Minibinder design against an ABM domain-containing protein from Sordariales

Target sequence: MTVNILAIFTPKPDRVARLEELARECAAHVKDNEPGTLKYQWFKTGTKEQPKIVVYADKDALNAHAVGPKLKWLLEVEKKEQNLAAPLEILPLEQIAGFASRDGAKI

Starting design: SAGESPAERRRRELLEELMRYFIEEARKFVEEADRNPDMSDEERNRAFDRMMRKARRKAEEYKRRGLEVNVDQLANVAILRYIAAN

A model of the two together, with the target as the first chain:
């Protein structure tokens, strides 16, 4: 069964670039070390005054790796640097419809 | 919020109760892992499986009360919310 989670970061307006750096490090780690995570995508949205960085993750039945060292690292960075203007929001997602790729249309 | 029906309020309150239980079980799992940094992947998986069995049993009680949820998803959200808050 797939677990679908959205996390919403609300960075301070002058810390968006820093969050982008952190997101790249997290994405690289997950790609290299967490094969049970099939989609892991970070996005920027919002406004200049209220920026948002969101991450979507799907995963086969999450296990102890959800408490892995990279997530702990990210939270320790936040304690030191205080990049966020609001608490991290974590939301469950229920898939309604959609698709991920069009394998038959590859060229 | 305004416009919430009685059925919607009951569902929200049941979900809040269940999530409090999941967060408490998530706390126990995270703290066990923190106390035992030398746990093998297999030992961590067994601890996680124990937590999930408790979560599923509790969710069955709530299903009989009219709340049906994706237990795997909500239990993992509970872990992440606990970690983010602590």
């Amino acid at each position: 069964m797939t677990v679908n989670i959205l996390a919403i970061f609300t960075p301070k307006p002058d810390r968006v670039a820093r969050l982008e750096e952190l997101a790249r490090e997290c994405a690289a780690h997950v790609k290299d070390n967490e094969p049970g995570t099939l989609k892991y995508q970070w996005f920027k949205t919002g406004t200049k005054e209220q920026p948002k960085i969101v991450v979507y993750a799907d995963k086969d039945a999450l296990n102890a790796h959800a408490v892995g060292p990279k997530l702990k690292w990210l939270l320790e960075v936040e304690k030191k640097e205080q990049n966020l203007a609001a608490p991290l929001e974590i939301l469950p997602l229920e898939q309604i419809a959609g698709f991920a790729s069009r394998d038959g249309a590859k060229i | 919020s305004a416009g919430e029906s009685p059925a919607e309020r009951r569902r929200r309150e049941l979900l809040e109760e269940l999530m409090r239980y999941f967060i408490e079980e998530a706390r126990k799992f995270v703290e066990e892992a923190d106390r035992n940094p030398d746990m093998s992947d297999e030992e961590r998986n067994r601890a996680f499986d124990r937590m999930m069995r408790k979560a599923r049993r509790k969710a069955e009680e709530y299903k009989r009360r009219g709340l049906e949820v994706n237990v795997d998803q909500l239990a993992n959200v509970a872990i992440l919310r606990y970690i983010a808050a602590n």

All structures and effects on binding described here came from computer modelling, and none was measured.

Trial 1. Q73T, in the binder's third helix, was predicted to stabilize the complex. Glutamine had rested against target V3, P92 and L93 and hydrogen-bonded to the backbone of N4 and L93. The shorter threonine kept only the packing on V3 and P92, so the contacts did not explain the gain. This design became the parent for the next trial.

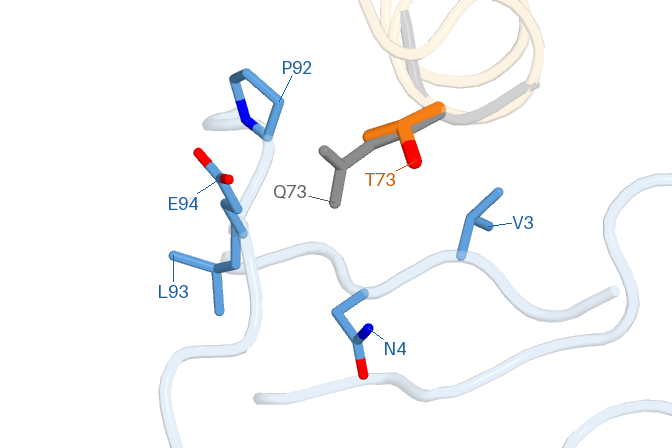
Q73T near target V3, N4, P92 and L93, with the old side chain in gray, the new one in orange and target residues in blue. These views use one predicted model apiece and draw its polar contacts as dashes; only those that persist from model to model count as bonds in the text.

Trial 2. Together, T73W, I83L and A84M were predicted to destabilize the complex severely. In the parent's third helix, T73 lay against target V3 and P92, I83 against V67, L71 and L75, and A84 just within reach of L75, L88 and I90. The variant could not be placed reliably on the target. The added bulk may have been hard to accommodate, but no single change could be blamed.

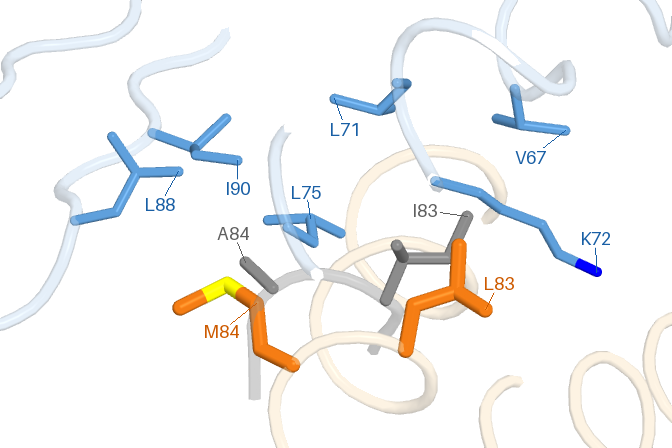
I83L and A84M with target V67, L71, L75, L88 and I90.

Trial 3. The model predicted that V77I, also in helix 3, would destabilize the complex. Valine packed on target I5 and P92, and isoleucine reached I90 as well. Elsewhere, binder F48 lost target L62 and A64 and binder D72 lost A61, while new contacts formed with N63 and V67. The extra carbon may have altered how the binder sat against that loop. V77 was retained.

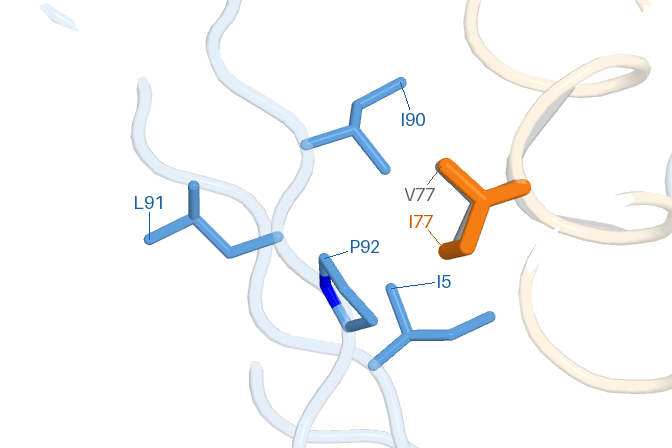
V77I among target I5, I90 and P92.

Trial 4. D72E left the predicted stability about the same. Aspartate at this helix 3 position touched target A61, and the longer glutamate also reached M1. The charge was unchanged and the extra contact brought no evident benefit, so the parent kept D72.

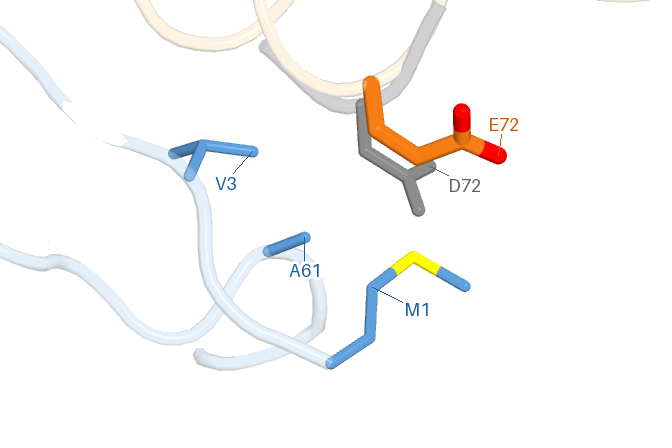
D72E beside target M1, V3 and A61.

Trial 5. T73V was expected to destabilize the complex. Valine is nearly the same shape as threonine and packed on the same target residues, V3 and P92, which suggested that the threonine hydroxyl mattered. Contacts around the target's A61 to V67 stretch also rearranged as they had in trial 3. T73 stayed.

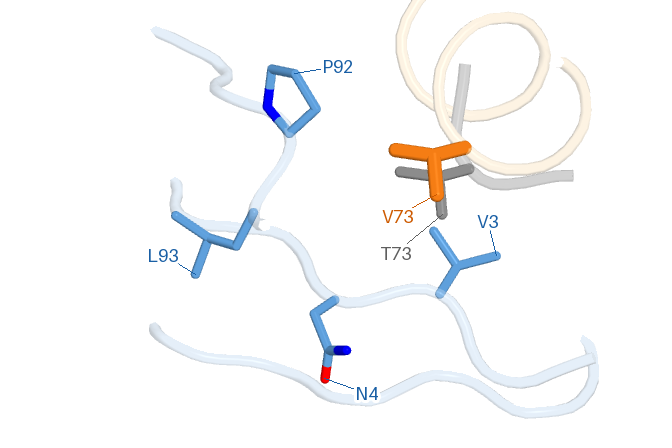
T73V beside target V3, N4, P92 and L93.

Trial 6. For R81T, in helix 3, the prediction was a destabilized complex. Arginine had packed on target I90 and hydrogen-bonded to its backbone, a pairing suited to a long side chain with a polar tip. Threonine only grazed I90, and binder I79 lost target V67. The shorter reach may have contributed, and the change was dropped.

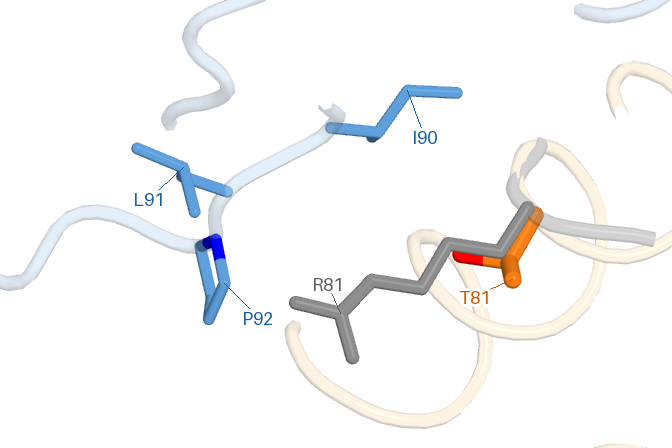
R81T next to target I90, L91 and P92.

Trial 7. R44L, in the binder's second helix, had essentially no effect on predicted stability. Both side chains lay against target A64, and binder N45 gained a hydrogen bond to that residue's backbone. The contact at position 44 apparently did not require a charge. The parent was unchanged.

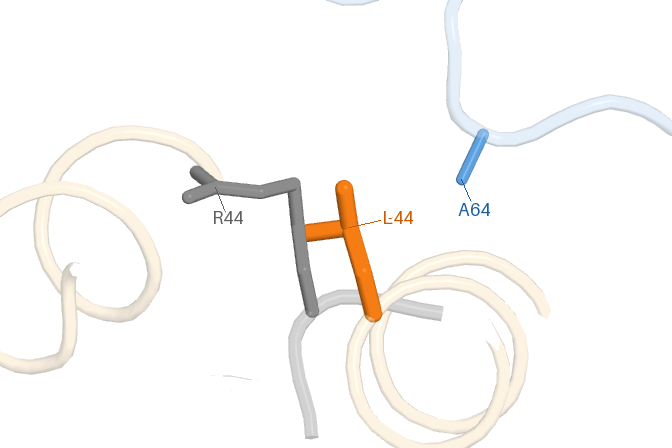
R44L beside target A64.

Trial 8. D72L, I79T and L80A, all in helix 3, were jointly predicted to destabilize the complex. L72 added target V3 and A64 to the existing A61 contact, and T79 still touched V67, but A80 held only I90 where leucine had also covered I5. Binder F48 moved from target L62 and A64 to H65, and binder I83 lost L71. Reduced hydrophobic packing at position 80 was a plausible cost, though it was not tested alone. None of the changes was kept.

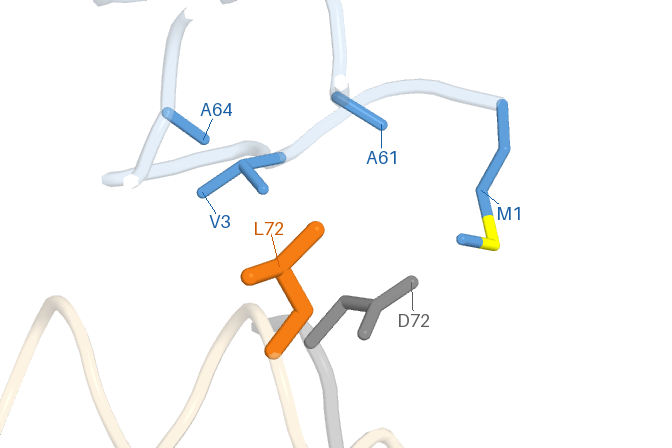
D72L with target M1, V3, A61 and A64.

Trial 9. With N76V, predicted stability was little changed. Asparagine at this helix 3 position hydrogen-bonded to target K59 and the backbone of A61. Valine gave up those bonds and packed on V3 and I5, while binder F48 lost target L62. Polar and hydrophobic contacts seemed to trade about evenly, and the parent remained as it was.

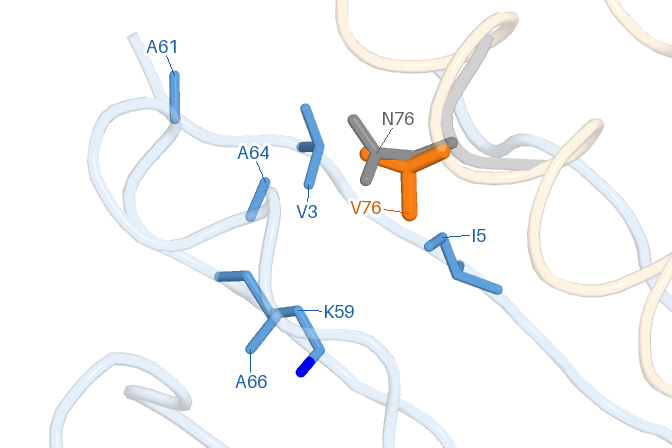
N76V among target V3, I5, K59 and A61.

Trial 10. D72Y, N76D and R81W were predicted to destabilize the complex greatly. No dependable binding mode emerged, so there were no new contacts to inspect. The changes replaced side chains that had engaged target A61, K59 and I90, introducing large rings and moving a negative charge along the helix. Their effects could not be separated, and all were discarded.

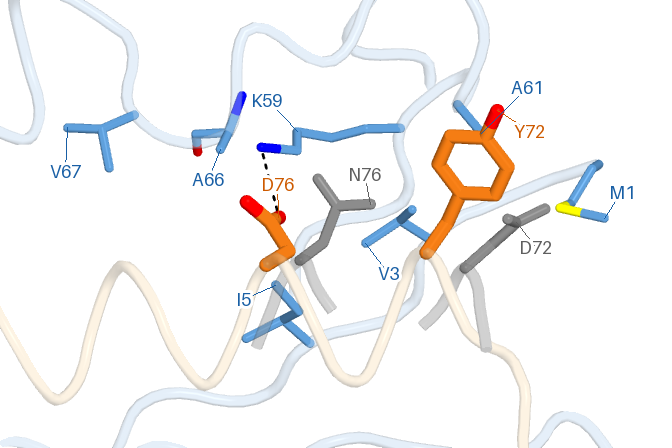
N76D and D72Y with target M1, V3, I5, K59 and A61.

Trial 11. R81N was computed to destabilize the complex. Although asparagine can donate hydrogen bonds, it did not reproduce arginine's bond to the backbone of target I90 and made only marginal contact there. Binder I79 again lost target V67. Polarity alone appeared insufficient, and R81 was kept.

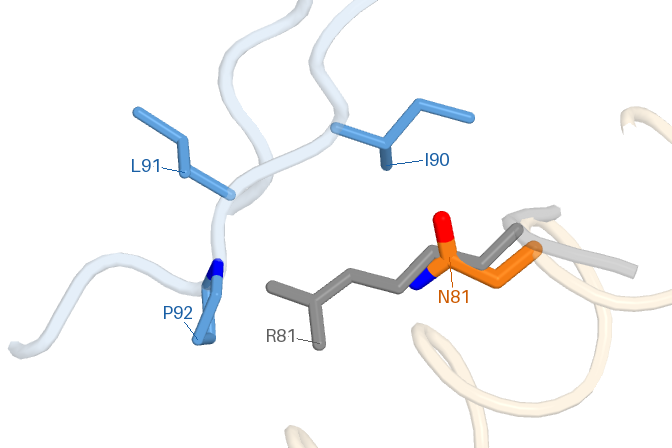
R81N next to target I90, L91 and P92.

Trial 12. The combination of F29M, R81M and I83Y was predicted to destabilize the complex strongly. Position 29, in helix 1, had no consistent target contact before or after. M81 lost the hydrogen bond and most of the packing at target I90, and Y83 exchanged L71 and L75 for K72 while keeping V67. The salt bridge from binder D34 to target K72 also disappeared. The loss at I90 echoed the earlier R81 variants, but the other changes may have contributed. The set was not adopted.

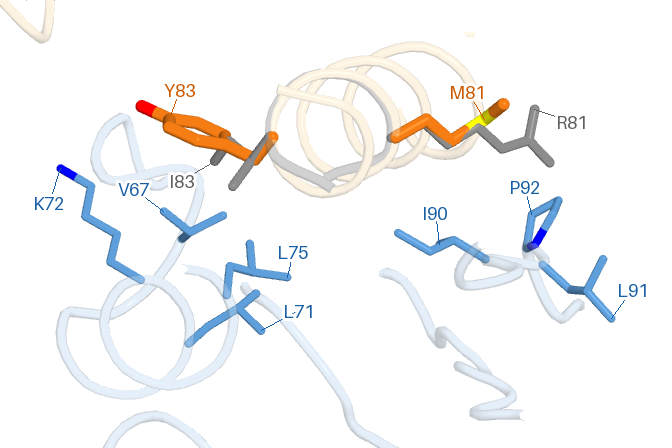
I83Y and R81M with target V67, L71, K72, L75 and I90.

Trial 13. A84V was about neutral for the predicted complex. Alanine had sat at the fringe of target L75, L88 and I90, and valine packed against the latter two. Binder L80 and I83 picked up target A66, while binder I79 lost V67. There seemed to be room for a slightly larger hydrophobic group but no clear reward, so A84 remained.

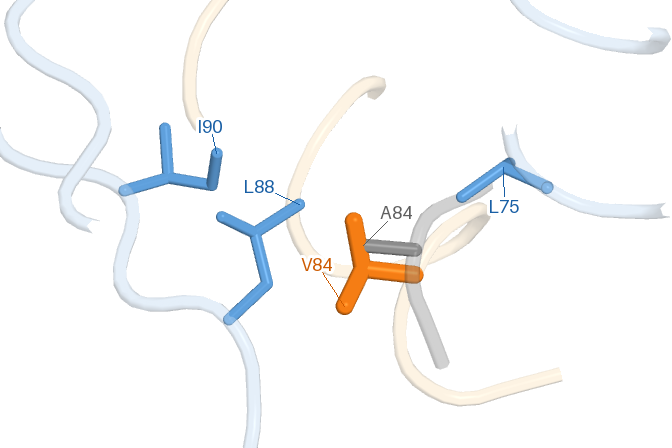
A84V near target L75, L88 and I90.

Trial 14. A large destabilization was predicted for R81V. Valine cannot form a side-chain hydrogen bond and scarcely reached target I90. The binder also shifted: its F48 left target L62 and A64, its D72 left A61, and its F29, R44 and F48 met N63. That movement may explain why the penalty exceeded those for threonine and asparagine. The parent stood.

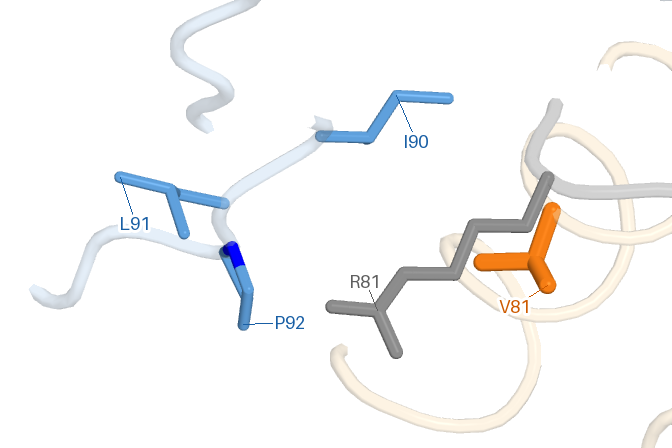
R81V next to target I90, L91 and P92.

Trial 15. L74F, in helix 3, neither stabilized nor destabilized the modelled complex appreciably. Leucine and phenylalanine both rested on target P92, and binder F48 lost target L62. The ring found no additional partner, suggesting that either hydrophobic side chain could serve. L74 was retained.

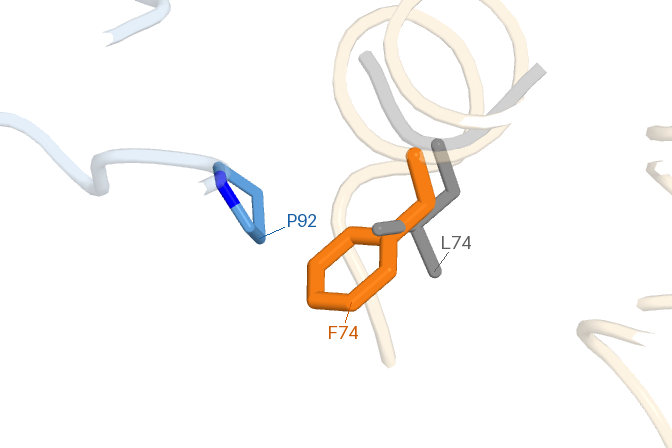
L74F against target P92.

Trial 16. N45E, N76Y and I83Y were together predicted to stabilize the complex greatly. Position 45, in helix 2, stayed at the margin of target A64. Y76 replaced asparagine's hydrogen bonds with broad packing across target V3, I5, K59, L62 and A66, a largely nonpolar surface suited to an aromatic ring. Y83 contacted V67, K72 and L75, giving up isoleucine's L71. Binder N70 also gained packing on target M1 and a hydrogen bond to the T2 backbone, although binder D72, T73 and I79 each lost a contact. Y76 showed the largest gain in packing, but no change was isolated, and I83Y had also been part of the destabilizing set in trial 12. All three were carried into the new parent.

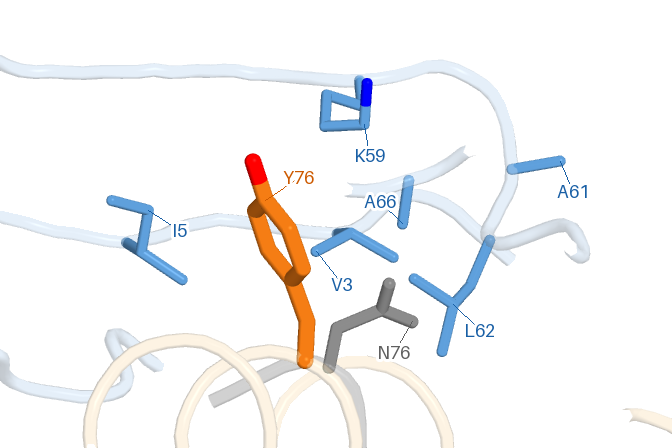
N76Y among target V3, I5, K59, L62 and A66.

Trial 17. Made on that parent, R44G, Y76E and Y83F were predicted to destabilize the complex. G44 lost the packing on target A64. E76 touched the same residues as tyrosine and added a salt bridge to target K59, while F83 kept V67 and K72 but lost L75. A carboxylate among nonpolar groups, a glycine within a helix or the lost packing could each have outweighed the salt bridge. These changes were not kept.

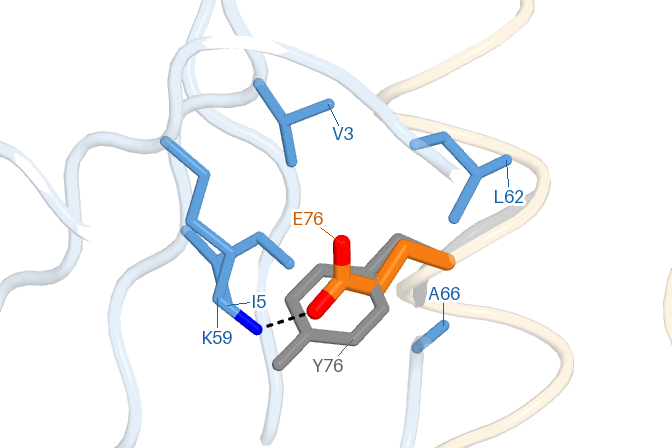
Y76E among target V3, I5, K59, L62 and A66.

Trial 18. R81Y was also predicted to destabilize the complex. Tyrosine preserved both the packing on target I90 and the hydrogen bond to its backbone, so the contacts did not account for the result. Arginine's charge or flexibility may have mattered as well as its reach, and it was retained.

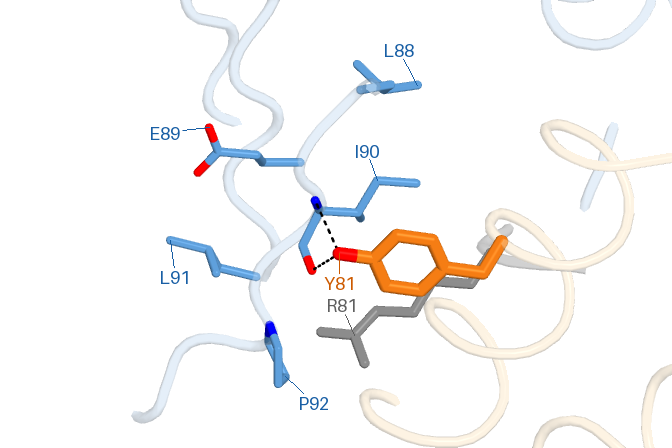
R81Y with target L88, E89, I90, L91 and P92.

The best design was the one from trial 16, carrying N45E, Q73T, N76Y and I83Y. Its complex was confidently modelled and predicted to be far more stable than that of the starting design.

Final design: SAGESPAERRRRELLEELMRYFIEEARKFVEEADRNPDMSDEERERAFDRMMRKARRKAEEYKRRGLEVNVDTLAYVAILRYYAAN

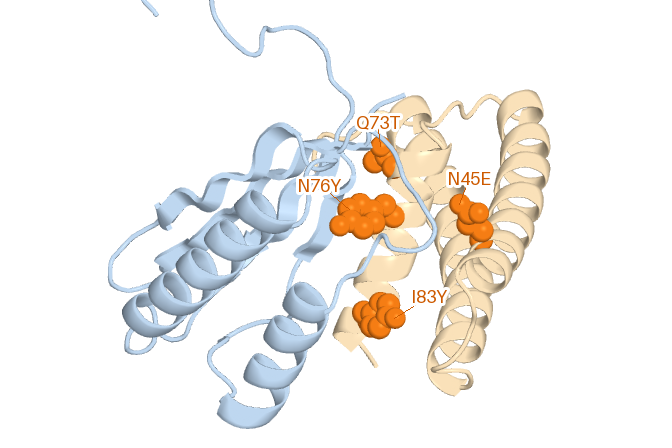
The whole final complex, with the target in pale blue, the binder in pale orange and side chains that differ from the start as orange spheres.

The predictions favored an interface carried by the binder's third helix, with Y76, V77 and L80 covering the hydrophobic strand residues V3, I5, I90 and P92 of the target. Tyrosine at 76 also spanned target K59, L62 and A66, and tyrosine at 83 met V67, K72 and L75, though these were favored only as a set with N45E. Binder R44, F48 and M52 covered the target's L62 to A64 loop, while binder N70 and N86 added hydrogen bonds to target T2 and K79.

The clearest individual preferences were for a small polar threonine at binder position 73, which hydrogen-bonded to the target N4 backbone in the final model, a compact valine at 77, and a long, charged arginine at 81 against target I90. Positions 44, 72, 74 and 84 each tolerated the single change tried there, without gain. The predictions argued against replacing R81, enlarging V77 or removing the hydroxyl from T73. Less certainly, because the changes came in groups, they disfavored tryptophan at 73, alanine at 80 and an acidic residue at 76.